# Shaping a minibinder for the ATP synthase epsilon chain

The target is the epsilon chain of ATP synthase from Chloroflexota, a small subunit of the enzyme's central stalk. The site lies mainly along its helices, where alanines and leucines sit among charged residues, and extends to a neighboring strand and loop.

Target sequence: MPVQFEIVTQERLVYSEKVDMVVVDGLDGRLGILPNHSQLLTGLKVSELLVRRGKIEEVFAVSGGVLDVRPDRILVLADTAEHSDEIDLKRADEARKRAEKFLETQWRAAASTAESQLDMMSALRRANVRLRVGRQRRGTLGAMTFEETS

The starting binder has 70 residues, forming two helices joined by a loop: SSEAARTLLNMMAFVRSEMEEVREIQRERKERLGDGANPEVEEKLAEIMRDLEEMYEGLREMLEEELRRQ

This is the structural model for those sequences.
């Protein structure tokens, strides 16, 4: 008995799923929206929007907008919206990338001689850390990859 | 050499600080979402943490070997 729920901004469709519940802060208070809710049109505060879909709970950061509720669908027209999962994964991926870049920078700075560079590269390989030269990186969804080419 | 060991220590400290950032993200999500967190996202975060842990452990092994050579 889920209801269609969408979050849309001026620039994109942010979310579109059938959901069991939406919790959001309207201008007149916090709202819990279930399927077959009566018609409701209200403004939104800057707040977190919670979505429940089976065992999954999802959170969006929304920066105002309009909530349009009908029995068979729920629509949020948001000024801005970003899924908290996206925010958290970007932060974690950026932390990993900063570590990768710092190691690479330190390795190159420490390689004042060819011997130092070879020692460092050999040690990184023994530790199963791959160093990519002229390279592609894996995204946030897997092990760090340093791949030697040429 | 002491320069190599110092470099490795700096690299380990930096990686550790980034590991703490990811741990904080995981802690914040646990408080906010509890058992309702998306398991695919939790696994992706765990994979990122494992990558950082591998970097740290590799650096630790290198430091231990460097200290043995001294």
């Amino acid at each position: 008995m889920p209801v269609q729920f969408e979050i849309v901004t001026q620039e994109r469709l942010v979310y579109s799923e059938k959901v069991d519940m939406v919790v959001v802060d309207g201008l007149d208070g916090r709202l819990g929206i279930l399927p077959n809710h009566s018609q409701l049109l209200t403004g939104l505060k800057v707040s977190e929007l919670l979505v429940r879909r089976g065992k999954i709970e999802e959170v969006f950061a929304v920066s105002g907008g309009v909530l349009d509720v009908r029995p068979d669908r729920i629509l949020v027209l948001a000024d801005t919206a970003e899924h908290s999962d996206e925010i958290d994964l970007k932060r974690a991926d950026e932390a990993r990338k900063r570590a990768e870049k710092f190691l690479e920078t330190q390795w190159r700075a420490a390689a004042s001689t060819a011997e130092s560079q070879l020692d460092m590269m050999s040690a990184l390989r023994r530790a199963n850390v791959r160093l990519r030269v002229g390279r592609q990186r894996r995204g946030t969804l897997g092990a760090m990859t340093f791949e030697e080419t040429s | 050499s002491s320069e190599a060991a110092r470099t490795l220590l700096n690299m380990m400290a930096f990686v550790r600080s980034e590991m703490e950032e990811v741990r904080e993200i995981q802690r914040e999500r646990k408080e906010r979402l509890g058992d309702g967190a998306n398991p695919e996202v939790e696994e992706k975060l765990a994979e990122i943490m494992r990558d950082l842990e591998e970097m740290y452990e590799g650096l630790r092994e290198m430091l231990e070997e460097e200290l043995r050579r001294q």

All structures and binding effects here are computed, not measured, and may be mistaken.

At the start, binder Ile25, Leu45, Ile48 and Met55 lie along the target helix from Asp88 to Leu103, flanked by salt bridges. Each design adds substitutions to the template, the best binder so far, and they carry forward only if the design scores above it.

## Along the target helix

The first design combines p.Asn10Asp, p.Arg29Trp and p.Asp51Ile and is predicted to be neutral. Binder Trp29 trades salt bridges with target Asp85 and Asp88 for a hydrogen bond to Asp85. Binder Ile51 still rests against target Arg96 but cannot pair with its charge, and position 10 stays peripheral. These bridges seem dispensable in this combination.

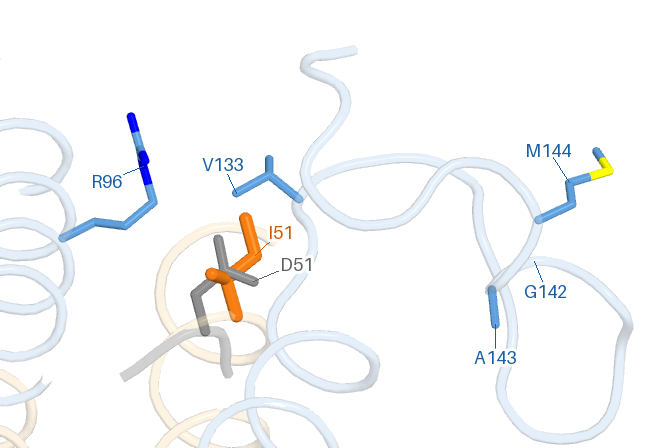
Binder p.Asp51Ile near target Arg96 and Val133, with the old side chain gray, the new one orange and target residues blue. Only one of the repeated predictions is pictured each time, with dashes for its possible hydrogen bonds; the text follows the consensus of the predictions, so the two can differ.

With p.Glu18Asp and p.Lys44Met, the design scores about level with the template, which stays. The binder's shorter Asp18 keeps the salt bridge to target Arg98, and its Met44 touches target Leu89 as the lysine did.

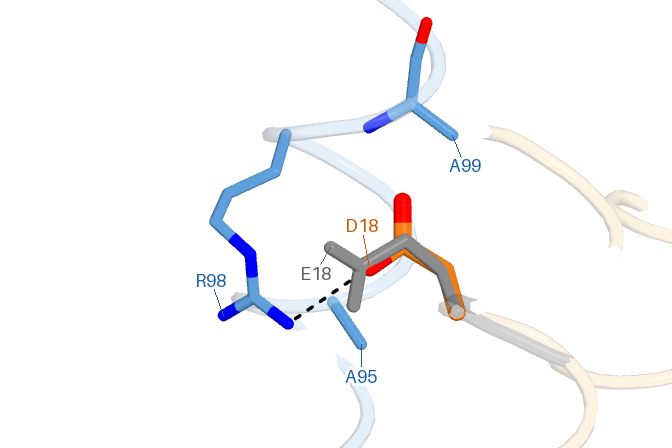
Binder p.Glu18Asp by target Ala95, Arg98 and Ala99, with the old binder overlaid on the new pose.

The pair p.Glu18Leu and p.Gly36Arg is favored by the calculation and enters the template. Binder Leu18 gives up the salt bridge but stays against target Ala95, Arg98 and Ala99, whose alanines plausibly suit a nonpolar neighbor. In the binder loop, Arg36 keeps glycine's backbone hydrogen bond to target Glu57, adds a salt bridge to it, and lies against target Ile56 and the like-charged Arg52. Either substitution, or both, could account for the gain.

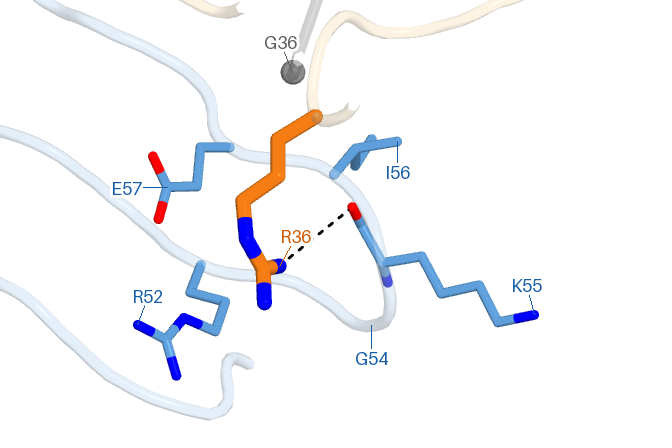
Binder p.Gly36Arg beside target Arg52, Ile56 and Glu57.

## The binder loop and its flanking helices

Next, p.Leu18Val, p.Arg36Gly and p.Met62Ala together score far below the template. The binder docks differently, with Val18 against target Val66 and neither Gly36 nor Ala62 in steady contact. Trimming these side chains may remove what holds the original placement.

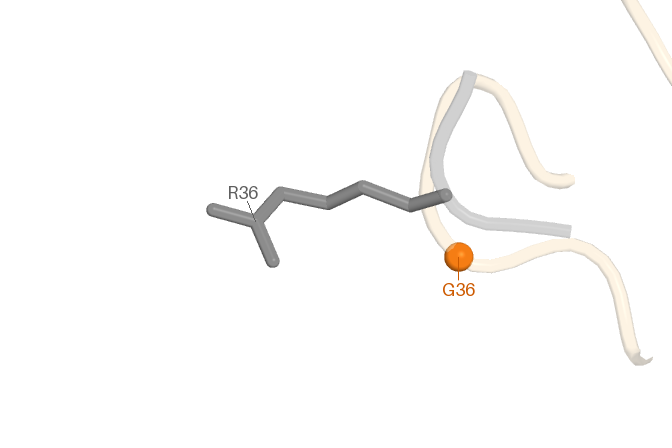
Binder p.Arg36Gly, with the old binder overlaid on the new pose and no target residue close enough to draw.

The design with p.Glu21Arg and p.Ala37Val is strongly disfavored. In the template, binder Glu21 pairs with target Arg98; in the altered pose, Arg21 pairs with target Asp79, and binder Val37 has no steady partner. Repulsion from target Arg98 is a plausible contributor.

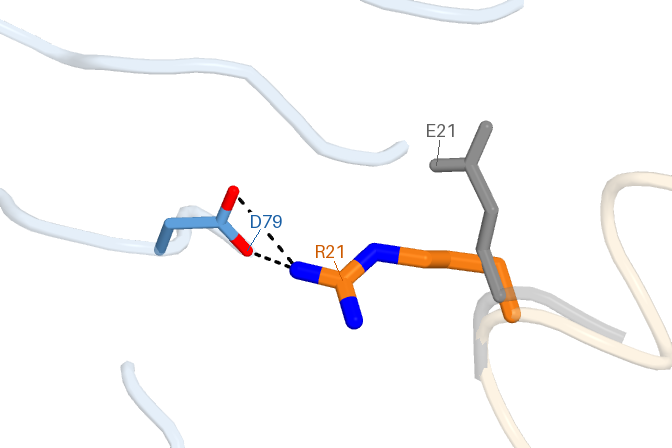
Binder p.Glu21Arg by target Asp79, with the old binder overlaid on the new pose.

Combining p.Arg29Lys, p.Arg36Asp and p.Met62Gln is expected to give a much weaker binder. No reliable placement emerges, so the new contacts are unknown. In the template's geometry, binder Asp36 would face target Glu57, turning attraction into repulsion.

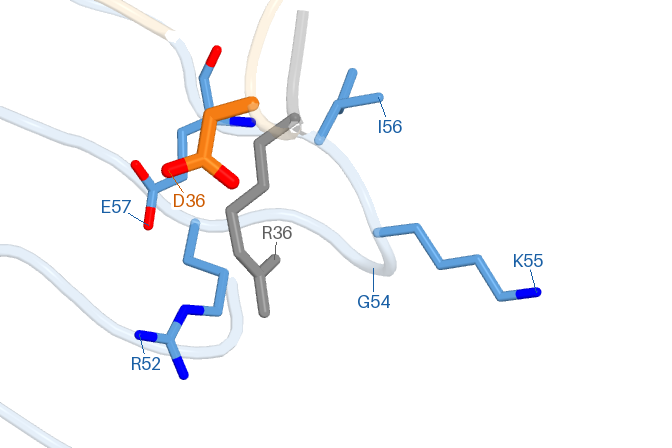
Binder p.Arg36Asp, superimposed on the template's pose near target Arg52, Ile56 and Glu57.

The set p.Arg36Gly, p.Asp51Glu and p.Met62Ala is predicted to be deleterious. Binder Gly36 only grazes target Lys55, Ile56 and Glu57. Binder Glu51 keeps the bridge to target Arg96 but approaches the like-charged Glu100, while binder Ala62 meets target Ala123. Both the looser loop and the repulsion may contribute.

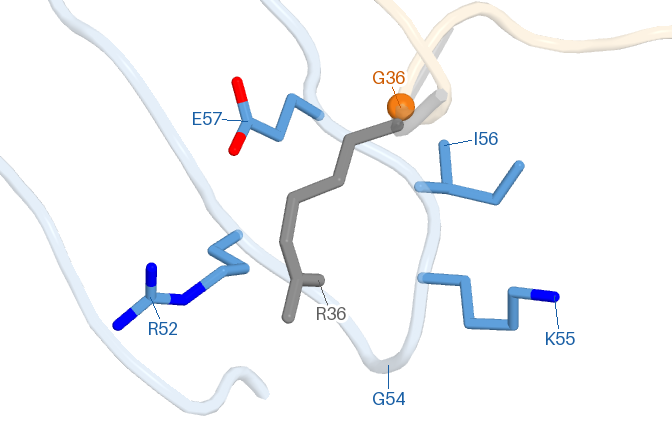
Binder p.Arg36Gly beside target Lys55, Ile56 and Glu57.

## The nonpolar face and its borders

A design carrying p.Leu33Phe and p.Leu52Ile scores below the template. Binder Leu33 lay against target Glu57, and Leu52 skimmed the target helix around Arg96. The binder now sits elsewhere, with Phe33 on target Glu11 and Ile52 on target Leu41. The contacts do not explain the move.

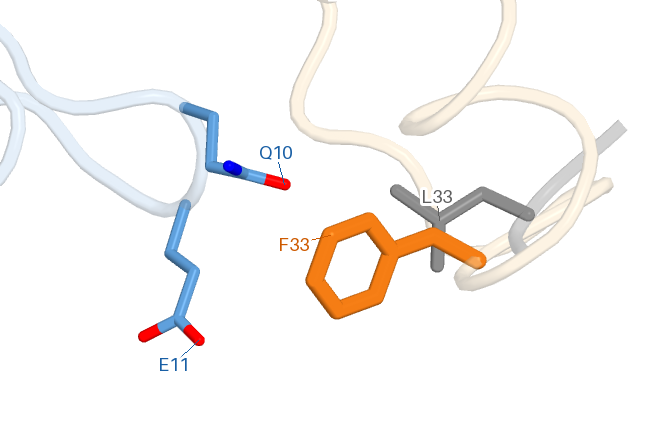
Binder p.Leu33Phe by target Gln10 and Glu11, with the old binder overlaid on the new pose.

Together, p.Ala4Pro, p.Met11Leu and p.Met55Trp are heavily disfavored, and the complex cannot be modelled reliably. In the template, binder Met11 meets target Phe102, Leu103, Gln106 and Leu124, while binder Met55 nestles among target Ala99, Glu100, Leu103 and Leu131. Branched leucine and bulky tryptophan may fit less readily than flexible methionine, and proline could disturb the first helix.

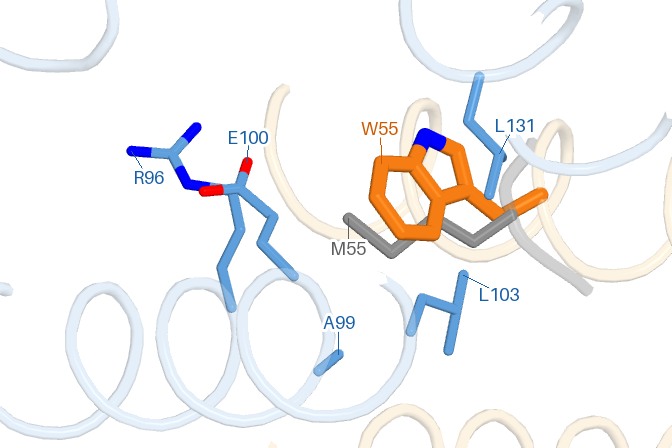
Binder p.Met55Trp, superimposed on the template's pose near target Ala99, Leu103 and Leu131.

Pairing p.Leu33Val with p.Met55Pro is predicted to be highly deleterious. The binder's position becomes uncertain. Proline lacks the backbone hydrogen that a helix needs, so it probably distorts the second helix besides removing methionine's reach, and valine may fall short of target Glu57.

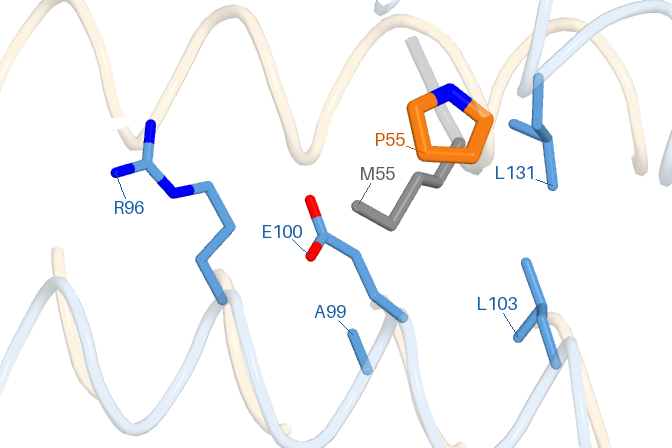
Binder p.Met55Pro, superimposed on the template's pose near target Ala99, Glu100 and Leu103.

With p.Glu28Gly, p.Leu45Met and p.Glu54Ala, the design is expected to be a weaker binder. In a changed pose, binder position 28 loses its bridge to target Arg91, and position 45 leaves target Leu89 for Leu77. Position 54 has no steady contact either way. Glycine may also loosen the first helix.

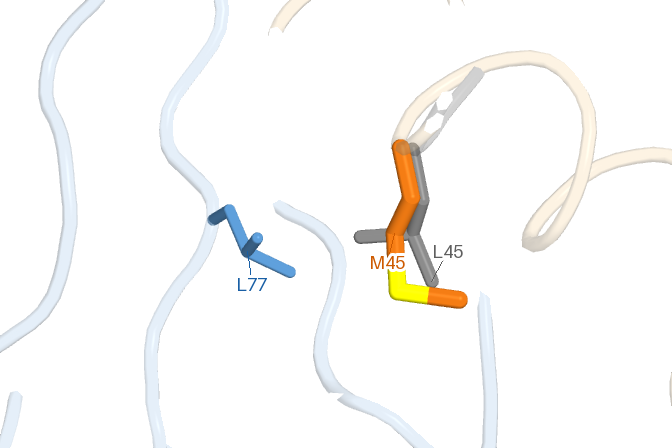
Binder p.Leu45Met by target Leu77, with the old binder overlaid on the new pose.

The combination of p.Leu52Val and p.Glu61Leu scores far below the template. The binder relocates, bringing Val52 against target Leu41. Since binder Leu52 made only glancing contact and position 61 makes no steady contact in either pose, the size of the drop is unexplained.

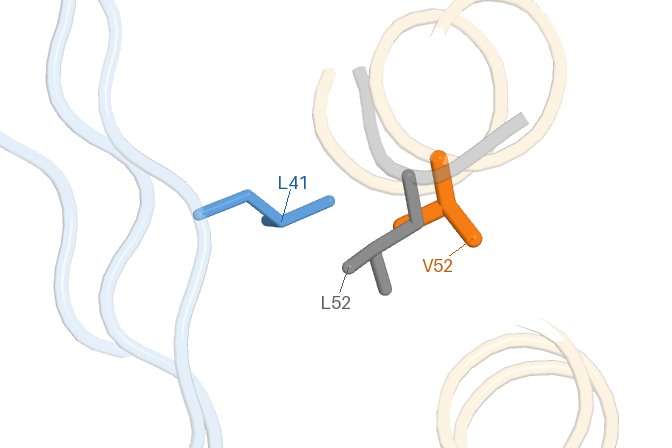
Binder p.Leu52Val by target Leu41, with the old binder overlaid on the new pose.

## The alanine patch and the polar rim

Introducing p.Leu18Ala and p.Glu66Ala is strongly disfavored by the calculation, which finds no dependable pose. Removing binder Glu66 should ease repulsion from target Asp119, so lost coverage of target Ala95 and Ala99 by binder Leu18 seems the likelier cause, though it is not tested alone.

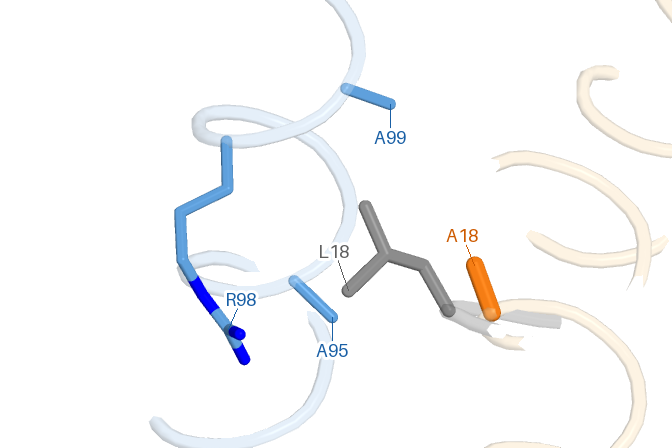
Binder p.Leu18Ala, superimposed on the template's pose near target Ala95, Arg98 and Ala99.

The trio p.Glu21Val, p.Arg36His and p.Asn38Asp is expected to bind much more weakly. Its placement is unresolved. Valine cannot bridge to target Arg98, mostly neutral histidine is a poor stand-in for arginine at target Glu57, and aspartate would put a charge where binder Asn38 touches target Ile56.

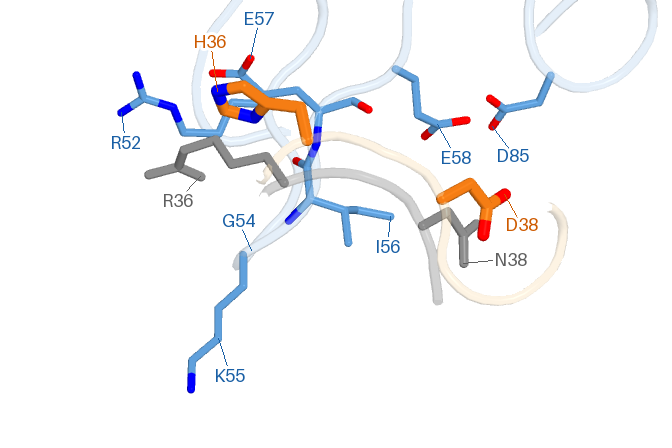
Binder p.Arg36His and p.Asn38Asp, superimposed on the template's pose near target Ile56, Glu57 and Asp85.

Making p.Leu18Met and p.Leu52Val is predicted to be highly deleterious. Binder Met18 leaves the alanine patch for target Leu41, Thr42 and Val66, and binder Val52 again meets target Leu41. Both valine-52 designs relocate, perhaps because valine suits a helix less well, but each carries another substitution.

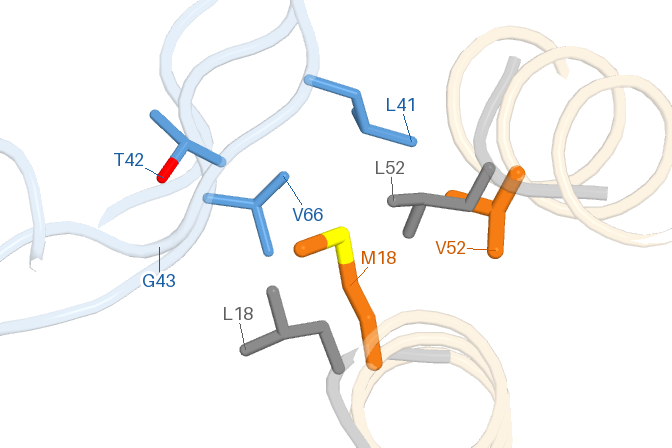
Binder p.Leu18Met and p.Leu52Val by target Leu41, Thr42 and Val66, with the old binder overlaid on the new pose.

A design with p.Ala4Val, p.Glu47Gln and p.Glu66Lys scores far below the template and yields no trustworthy complex. Binder Ala4 and Glu47 had no steady target partners, and lysine might be expected to suit target Asp119, so the contacts offer no explanation.

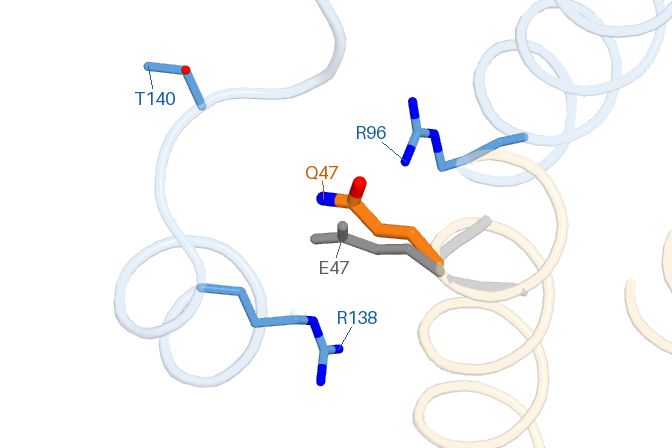
Binder p.Glu47Gln, superimposed on the template's pose near target Arg96, Arg138 and Thr140.

## Where the target strand meets the helix

The set p.Leu33Phe, p.Lys44Glu and p.Leu52Ile is predicted to be beneficial and becomes the template. Binder Phe33 extends across target Glu57 to Val59, binder Ile52 settles against target Arg96, and binder Arg32 switches its bridge from target Asp88 to Glu48.

Without p.Lys44Glu, the other two substitutions were disfavored, so glutamate makes the difference in this background. It touches target Leu89 just as lysine did, leaving the reason unclear; a change in overall charge balance is one possibility.

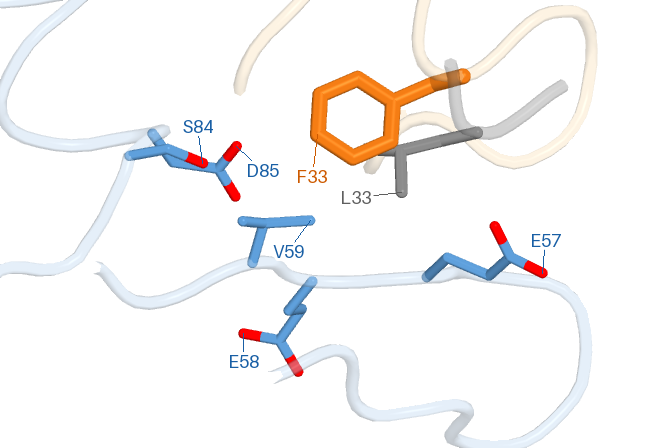
Binder p.Leu33Phe beside target Glu57, Val59 and Asp85.

The reversions p.Arg36Gly and p.Ile52Leu are disfavored. Binder Gly36 retains only the backbone hydrogen bond to target Glu57, and binder Leu52 merely brushes target Arg96 and Ala99. Reduced contact at either position could explain the decline.

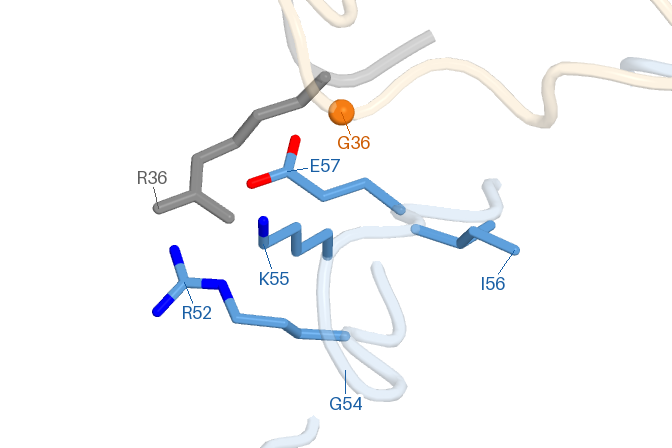
Binder p.Arg36Gly beside target Arg52, Ile56 and Glu57.

With p.Leu18Arg and p.Glu44Tyr, the design is expected to be a far weaker binder. No convincing pose is found. Binder Arg18 would bring positive charge onto the alanine patch beside target Arg98, while tyrosine replaces the helpful glutamate with a large ring near target Leu89.

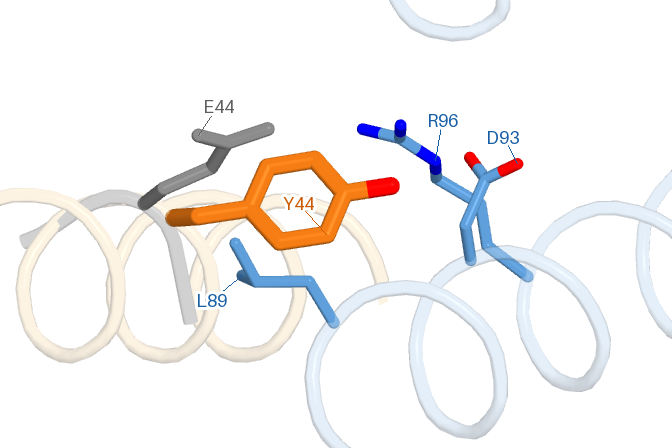
Binder p.Glu44Tyr, superimposed on the template's pose near target Leu89, Asp93 and Arg96.

## The whole interface

The best design carries p.Glu18Leu, p.Leu33Phe, p.Gly36Arg, p.Lys44Glu and p.Leu52Ile. It scores far above the starting binder, and its interface is predicted with confidence.

Final sequence: SSEAARTLLNMMAFVRSLMEEVREIQRERKERFGDRANPEVEEELAEIMRDIEEMYEGLREMLEEELRRQ

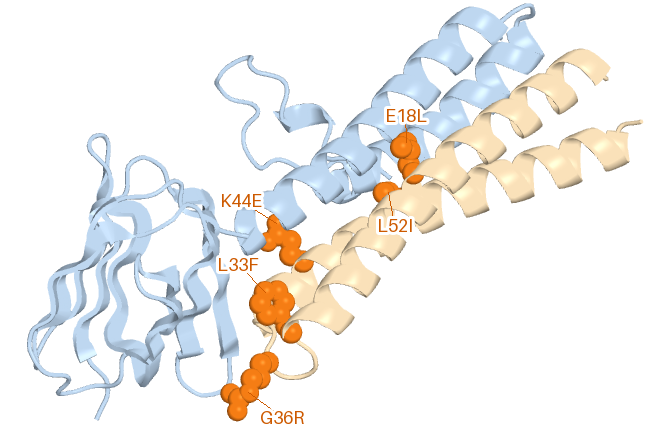
The final complex, with the target pale blue, the binder pale orange and side chains that differ from the start as orange spheres.

The predictions favor a nonpolar stripe along the target helix: binder Leu18 over target Ala95 and Ala99, binder Leu45 on target Leu89, and binder Met55 beside target Leu103 and Leu131. At the target's Ile56 and Glu57, they favor a long, positive side chain, the binder's Arg36. An aromatic ring at binder position 33 and isoleucine at 52 are favored when accompanied by glutamate at 44. Along the rim, the best design keeps acidic binder residues at 21 and 28, facing target Arg98 and Arg91.

Because substitutions came in groups, the cautions are inferences. The predictions argue against shrinking binder position 18, placing positive charge at 18 or 21, replacing arginine at 36, using valine at 52, and putting proline or tryptophan at 55.